Side chain by side chain: a minibinder for a Falsihalocynthiibacter oxidoreductase

The surface this binder covers, on an oxidoreductase from Falsihalocynthiibacter, is made mostly of loops, with some helix alongside. It offers tryptophan and tyrosine rings, an isoleucine and a leucine, interspersed with charged and polar side chains. The binder is a helical miniprotein of 63 residues.

Target sequence: MSLTGITYANQEQQPQAEIVLTVSGQNILGYEKEGSAAFSIDMLQALPSETFMTSTIWTEGVHQFKGVPLSTLLAQVKLIDGAEPVTLRARAANDYAINFPAPEADDLYPIVAYEMDRELMSLRDKGPLWIVYPFDTEKKYRTETIYTRSIWQLEEIEVLE

Starting binder: QLTYPEMRESLRANTDEETFNEAEKVFERVLKFDEDGLDEEKKVRLMEMIVLQFRFLYYRFNQ

The two are predicted to dock like this:
């Protein structure tokens, strides 16, 4: 059976099968042997998305970001015994890593952004993935604590507990 | 513990000009937009993170 007959507008999406994100943990249901779930850009684009405009400390002016709410992404990786994620560790391509509290299940923010200004982000432009908060909406996002969690060139999220 | 001026001088001496200048632009926005103020430890931590981000970006694509 060939899958080339499956079309959503055209068949130009196949080069996006490369894995861009792993979500790991010792107790992820369905991945117990491997310990991780892997996502391509195409897989992320198929999940519910959020879009917002914001400025950031890293960019000039106001930009549009689109991505998967982190809460939505975590819902794809169920823990054994129905446990909810509590603490995450995010890792960037440069091995920078930080631990932070998992979002509540219904939180829309932050997002794991895969688009800025309606274009996928190249590695040279801080892509392919960037954890982005809506910095302009509330002063609580404009703090050192949040800036350190807003990782660009994101590669891995580990569920620690 | 280094103060921010001491750390900044070390980074300037050990970082290429383009990377350092980009990191400084970001840090200036942090100082302008931060609502709660930054102590010296937070300034050092943020500037180091920002320099690392840009250094890795440019190094990876200039190899």
């Amino acid at each position: 059976m060939s899958l080339t007959g499956i079309t959503y507008a055209n068949q130009e999406q196949q080069p996006q099968a490369e894995i861009v994100l792993t979500v790991s943990g010792q107790n992820i249901l369905g991945y117990e042997k491997e310990g991780s779930a892997a996502f391509s850009i195409d897989m992320l684009q198929a999940l519910p998305s959020e879009t917002f405009m914001t400025s950031t400390i890293w960019t000039e002016g106001v930009h549009q970001f689109k991505g998967v709410p982190l809460s939505t992404l975590l819902a794809q990786v169920k823990l054994i015994d129905g446990a909810e994620p509590v603490t995450l560790r995010a890792r960037a391509a440069n091995d920078y890593a930080i631990n932070f509290p998992a979002p509540e299940a219904d939180d829309l923010y932050p997002i794991v952004a895969y688009e800025m200004d309606r274009e996928l982000m190249s590695l040279r432009d801080k892509g392919p993935l960037w954890i982005v908060y809506p910095f302009d909406t509330e002063k609580k996002y404009r703090t050192e604590t949040i800036y350190t969690r807003s990782i660009w060139q994101l590669e891995e999220i580990e569920v620690l507990e | 513990q280094l103060t921010y001026p001491e750390m900044r001088e070390s980074l300037r001496a050990n970082t290429d000009e383009e990377t350092f200048n980009e990191a400084e632009k970001v840090f200036e926005r942090v100082l302008k937009f931060d609502e709660d103020g930054l102590d010296e430890e937070k300034k050092v931590r943020l500037m180091e993170m920002i320099v690392l981000q840009f250094r890795f970006l440019y190094y990876r694509f200039n190899q």

Every verdict on binding here comes from a prediction, and the structures too are computed rather than measured. Each design makes one or more swaps in the incumbent, the best binder so far.

1. What does Lys42Ser do in the binder's third helix? It leaves predicted binding about the same. Lysine rests against the target's Glu144, which the shorter serine hardly reaches, and binder Glu35 also loses its salt bridge to target Arg142. Neither contact appears essential, and the starting binder remains the incumbent.

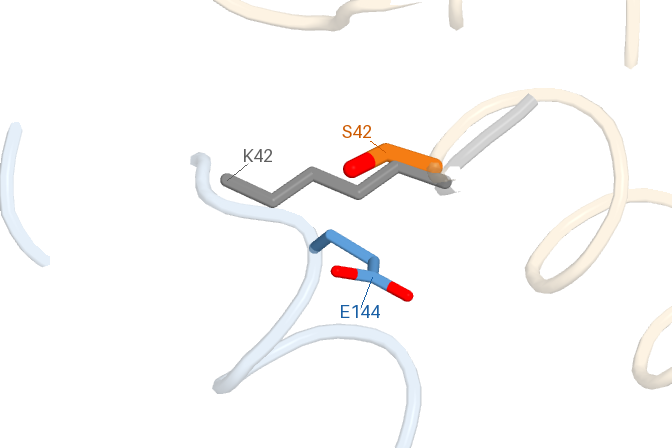
Lys42Ser beside target Glu144, with the old side chain in gray, the new one in orange and the target in blue. Here and below, any dashes link polar atoms that lie close in one sampled model; the text counts only contacts that most of the models share.

2. How does Phe54Met fare, farther along that helix? The prediction is essentially level, so the swap is not kept. Methionine lies against the target's Trp152 as phenylalanine does, while binder Gln53 moves its hydrogen bond from target Trp58 to Asn94. A flexible nonpolar chain seems able to stand in for the ring.

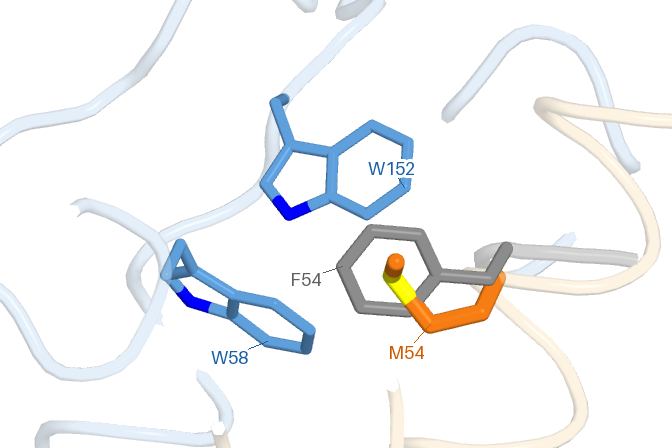
Phe54Met with target Trp58 and Trp152.

3. What comes of Phe61Tyr, near the binder's C-terminus? The modelled interaction hardly changes. Phenylalanine touches the target's Leu123 and Arg124; tyrosine gives up Leu123 but stays against Arg124, with a backbone hydrogen bond added. The gain and loss may cancel, and the incumbent stands.

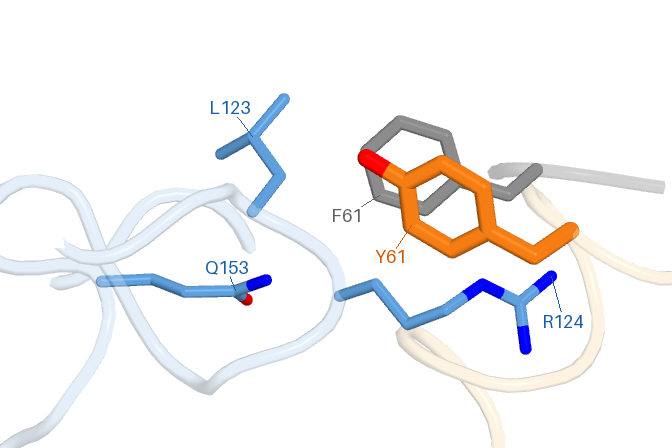
Phe61Tyr near target Leu123, Arg124 and Gln153.

4. What happens with Leu57Pro in the third helix? This swap is predicted to diminish binding and is dropped. Leucine sits against the target's Arg124 and Trp152, but the proline design cannot be placed reliably, so its contacts are unknown. Proline lacks the backbone NH that helical hydrogen bonding needs, making a disturbed helix a plausible cause.

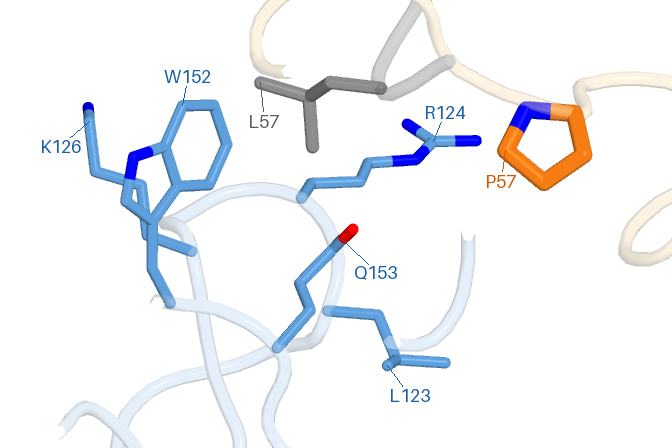
Leu57Pro laid onto the earlier design's pose, near target Leu123, Arg124 and Trp152.

5. How does Phe33Met play out in the loop between the binder's second and third helices? It comes out ahead in the prediction and becomes the incumbent. Phenylalanine only grazes the target's Arg142, whereas methionine settles against Thr56, Ile57 and Arg142. Binder Met49 and Ile50 also gain contact with target Trp58, though binder Gln53 loses its hydrogen bond there. A bendable side chain probably fits this patch more closely than a rigid ring.

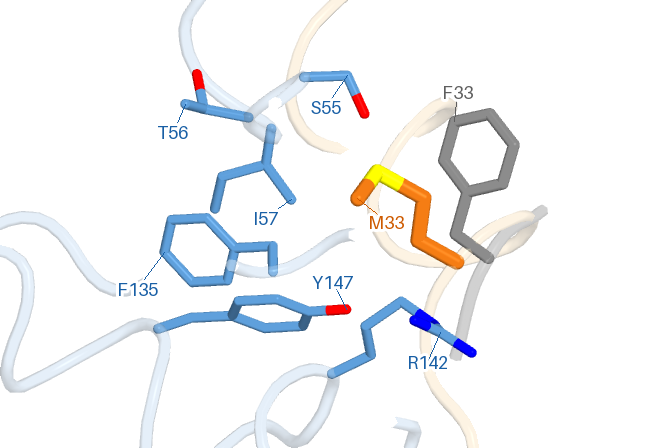
Phe33Met among target Thr56, Ile57, Arg142 and Tyr147.

6. What is the effect of Arg29Ala/Phe56Lys/Tyr59Arg? Together they make little difference to predicted binding, and none is kept. In the second helix, alanine gives up arginine's salt bridge to target Glu60 and its hydrogen bond to the Ile57 backbone, while binder Lys25 picks up Glu60. In the third, Lys56 trades contact with target Ala93 for a salt bridge to Asp95, and position 59 has no lasting partner before or after. Opposing effects could be hidden in the total.

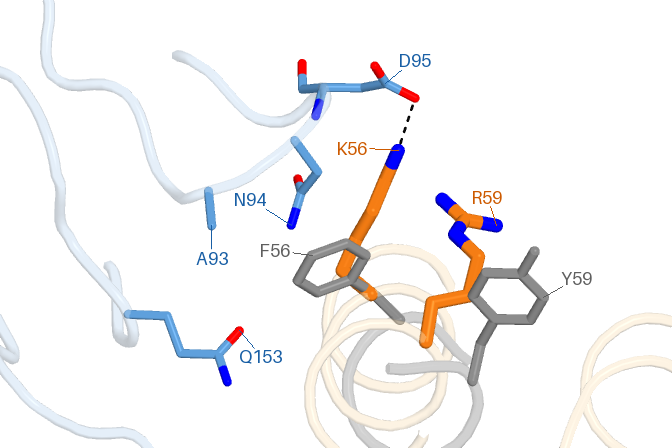
Phe56Lys and Tyr59Arg with target Ala93, Asn94, Asp95 and Gln153.

7. What about Arg29Ile on its own? The modelled interaction gets much stronger, making this the incumbent. Isoleucine loses arginine's hydrogen bond and salt bridge but stays against the target's Ile57. Binder Lys25 takes over target Glu60, and binder Met33 reaches target Thr143 and Glu144. The Lys25 bridge also forms in design 6 without a net gain, so the likelier explanation is a snug nonpolar fit between the two isoleucines, which alanine is too small to supply.

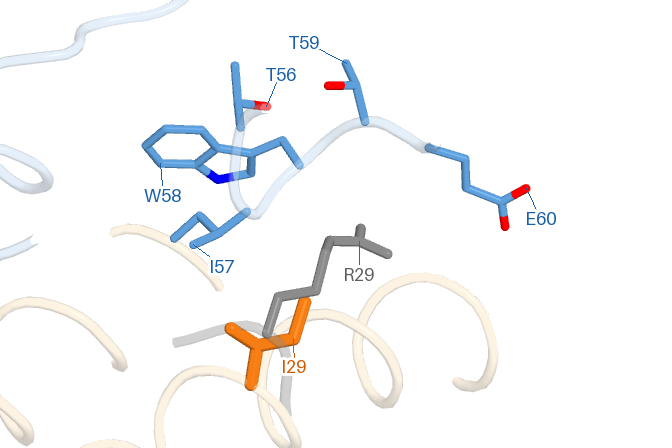
Arg29Ile beside the target stretch from Thr56 to Glu60.

8. What does Asp34His change in the binder's loop? Predicted binding stays roughly where it is. The swap removes a negative charge, but neither side chain holds a steady contact with the target, which probably explains the indifference. Asp34 stays.

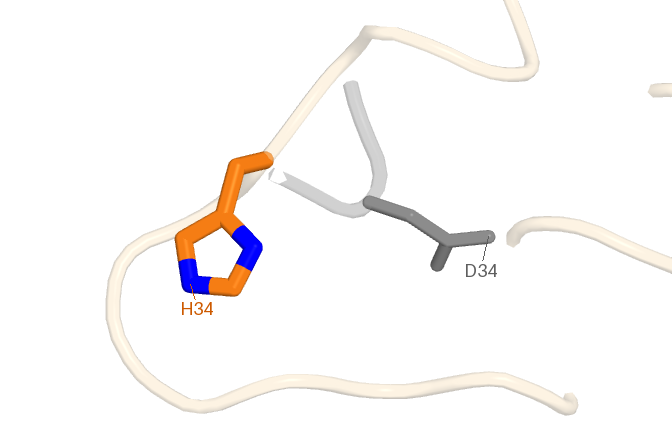
Asp34His, with the old binder laid onto the new pose and no target residue close enough to draw.

9. How does the third helix respond to Leu46Met/Gln53Arg/Phe54Pro? The design comes out far behind in the prediction and is discarded. Met46 keeps target Glu144 and Tyr147 but loses Thr148, Arg53 lacks glutamine's hydrogen bond to target Trp58, and the whole binder shifts. Pro54 still touches target Trp152, yet may distort the helix, as suspected in design 4. With the swaps made together, none can be singled out.

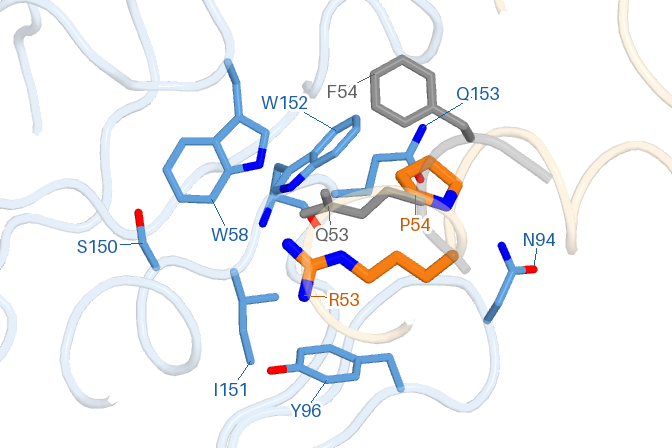
Gln53Arg and Phe54Pro near target Trp58, Tyr96 and Trp152.

10. What follows from Ile50Ala, in the middle of that helix? It is predicted to diminish binding sharply, so Ile50 stays. Isoleucine only brushes the target's Trp58 and alanine has no steady contact, a difference too small to explain the result directly. Elsewhere, binder Lys25, Val26 and Met33 lose their hold on target Glu60, Trp58 and Thr143 respectively, while other contacts form. Isoleucine's bulk may support the arrangement of the binder's helices.

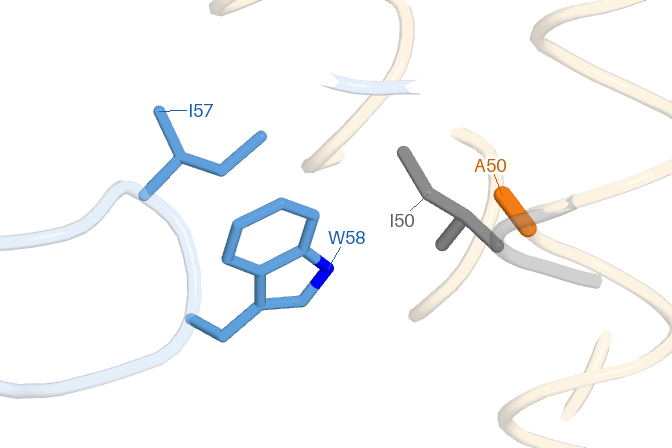
Ile50Ala with target Ile57 and Trp58.

11. Where does Val26Ser/Phe54Tyr/Phe61Leu land? The combination is predicted to boost binding, and all three swaps enter the incumbent. In the second helix, serine replaces valine's nonpolar contacts with target Ile57 and Trp58 by a hydrogen bond to the Ile57 backbone. Tyr54 retains target Trp152, and Leu61 retains target Leu123 and Arg124. Binder Glu18 and Glu22 also gain salt bridges to that arginine. The new polar contacts may help, but no design isolates any of these swaps.

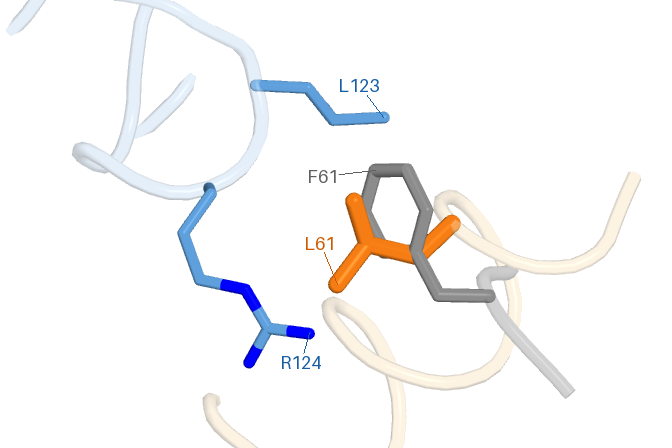
Phe61Leu beside target Leu123 and Arg124.

12. What does Leu57Gln bring to the third helix? The prediction is close to a tie, and leucine is retained. Leucine touches the target's Leu123 and Trp152; glutamine keeps Trp152, adds Gln153 and hydrogen-bonds to the backbone of Leu123 and Arg124. Those bonds may only repay the cost of taking an amide out of water, and binder Glu22 loses its salt bridge as well.

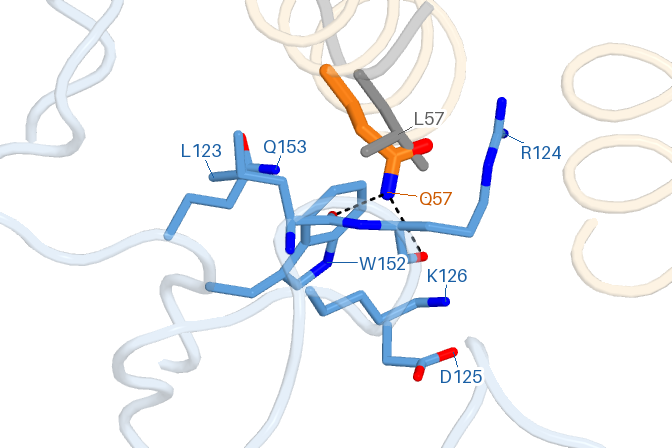
Leu57Gln among target Leu123, Arg124, Trp152 and Gln153.

13. How does Leu38Ile fare in the binder's loop? The modelled interaction holds about steady. Moving the side chain's branch point shifts its contact from the target's Glu144 to Thr143 and Tyr147. This looks like an even exchange within one patch, and the incumbent is unchanged.

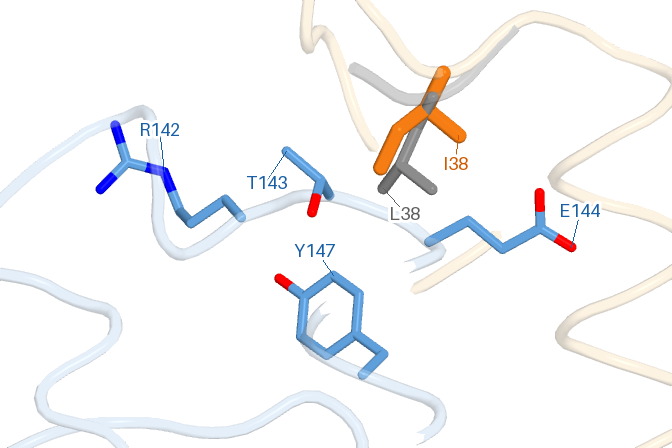
Leu38Ile near target Arg142, Thr143, Glu144 and Tyr147.

14. What happens when Glu22Arg reverses a charge on the second helix? Predicted binding scarcely moves, so Glu22 remains. The salt bridge to the target's Arg124 gives way to a hydrogen bond with its backbone, and the new positive charge sits close to target Arg124 and Lys126. Water may screen the repulsion, or the hydrogen bond may offset it.

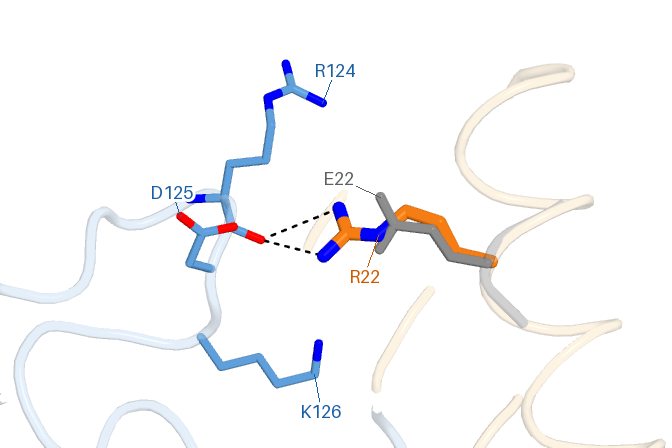
Glu22Arg with target Arg124, Asp125 and Lys126.

15. What is the result of Leu57Met? It runs about even with the incumbent in the prediction and is not adopted. Methionine keeps the target's Trp152 and exchanges Leu123 for Arg124. Since leucine, glutamine and methionine all suit a helix and perform alike, the trouble with proline here more likely lies in the backbone.

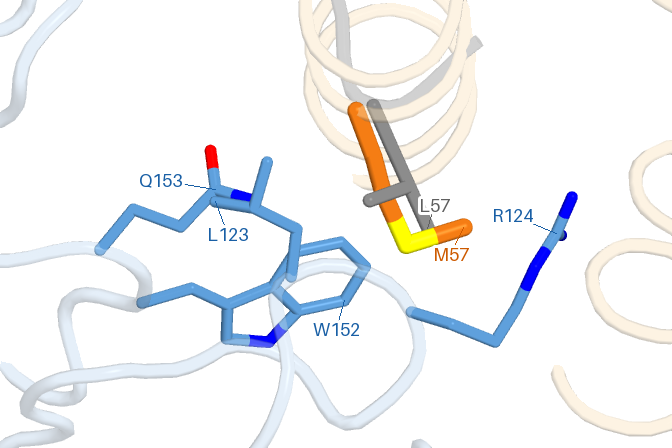
Leu57Met beside target Leu123, Arg124, Trp152 and Gln153.

16. How does Ile29Thr affect things in the second helix? The modelled interaction gets much weaker, and Ile29 stays. Threonine still touches the target's Ile57, but the salt bridges from binder Glu18 and Glu22 to target Arg124 disappear. Both side chains branch next to the backbone, so branching alone seems insufficient. Threonine is smaller and carries a hydroxyl, probably making it a poorer partner for the target's isoleucine.

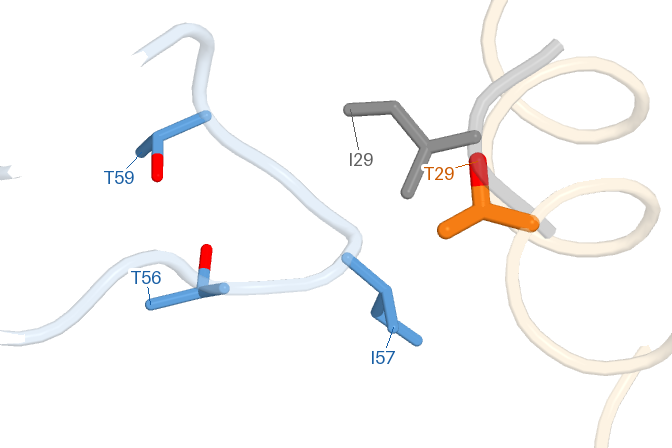
Ile29Thr near target Thr56, Ile57 and Thr59.

17. What does Arg60Tyr do toward the end of the third helix? It has no clear effect on predicted binding and is left out. Tyrosine keeps arginine's contact with the target's Leu123 and adds Ala93, while binder Leu57 loses touch with Leu123. The ring may simply redistribute contact along this edge.

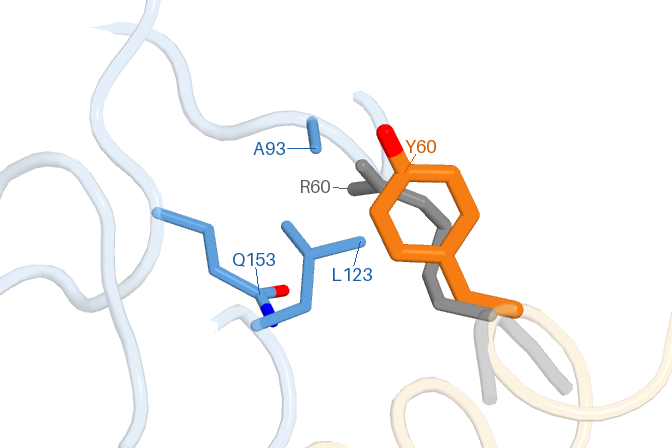
Arg60Tyr with target Ala93, Leu123 and Gln153.

18. What comes of Phe56Leu, a helical turn away? The two designs are about equal in the prediction, so Phe56 is kept. Leucine stays against the target's Asn94 and trades Ala93 for Tyr96, while binder Arg60 picks up Ala93. An aromatic ring appears optional here.

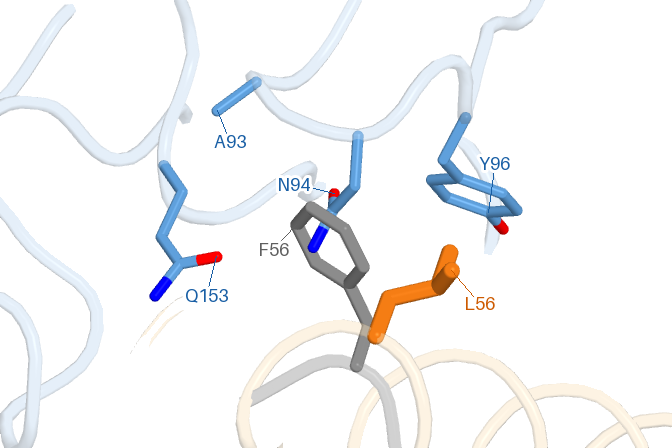
Phe56Leu among target Ala93, Asn94, Tyr96 and Gln153.

The best binder overall is design 11, which carries Val26Ser/Arg29Ile/Phe33Met/Phe54Tyr/Phe61Leu. It comes out far ahead of the starting binder in the prediction, and its interface is modelled with confidence.

Final binder: QLTYPEMRESLRANTDEETFNEAEKSFEIVLKMDEDGLDEEKKVRLMEMIVLQYRFLYYRLNQ

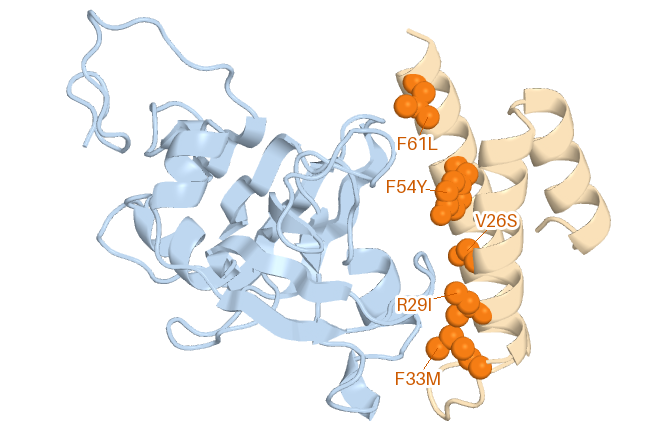
The whole final complex, with the target in pale blue, the binder in pale orange and the side chains that differ from the start as orange spheres.

So what does this target want? The predictions favor well-fitted nonpolar side chains around its Ile57 and Trp58. That means isoleucine at binder position 29, flexible methionine at 33, and isoleucine retained at 50 despite its slight direct contact. Serine at 26 can hydrogen-bond to the same target loop, although its support comes only from a combined design.

The third helix supplies much of the remaining modelled interface. Binder Leu46 meets target Glu144 and Tyr147, while binder Met49 and Gln53 meet target Trp58, the glutamine through a hydrogen bond; none of these is tested alone. Against target Trp152, binder positions 54 and 57 accept several sizeable, helix-compatible side chains, and there is latitude at 56, 60 and 61 too.

Charge pairs complete the site, with binder acids facing target Arg124 and Arg142 and binder bases facing target Glu60 and Glu144, but an individual salt bridge can often go at little predicted cost. The predictions favor avoiding proline in the third helix, arginine or threonine at position 29, and a side chain as small as alanine at 50.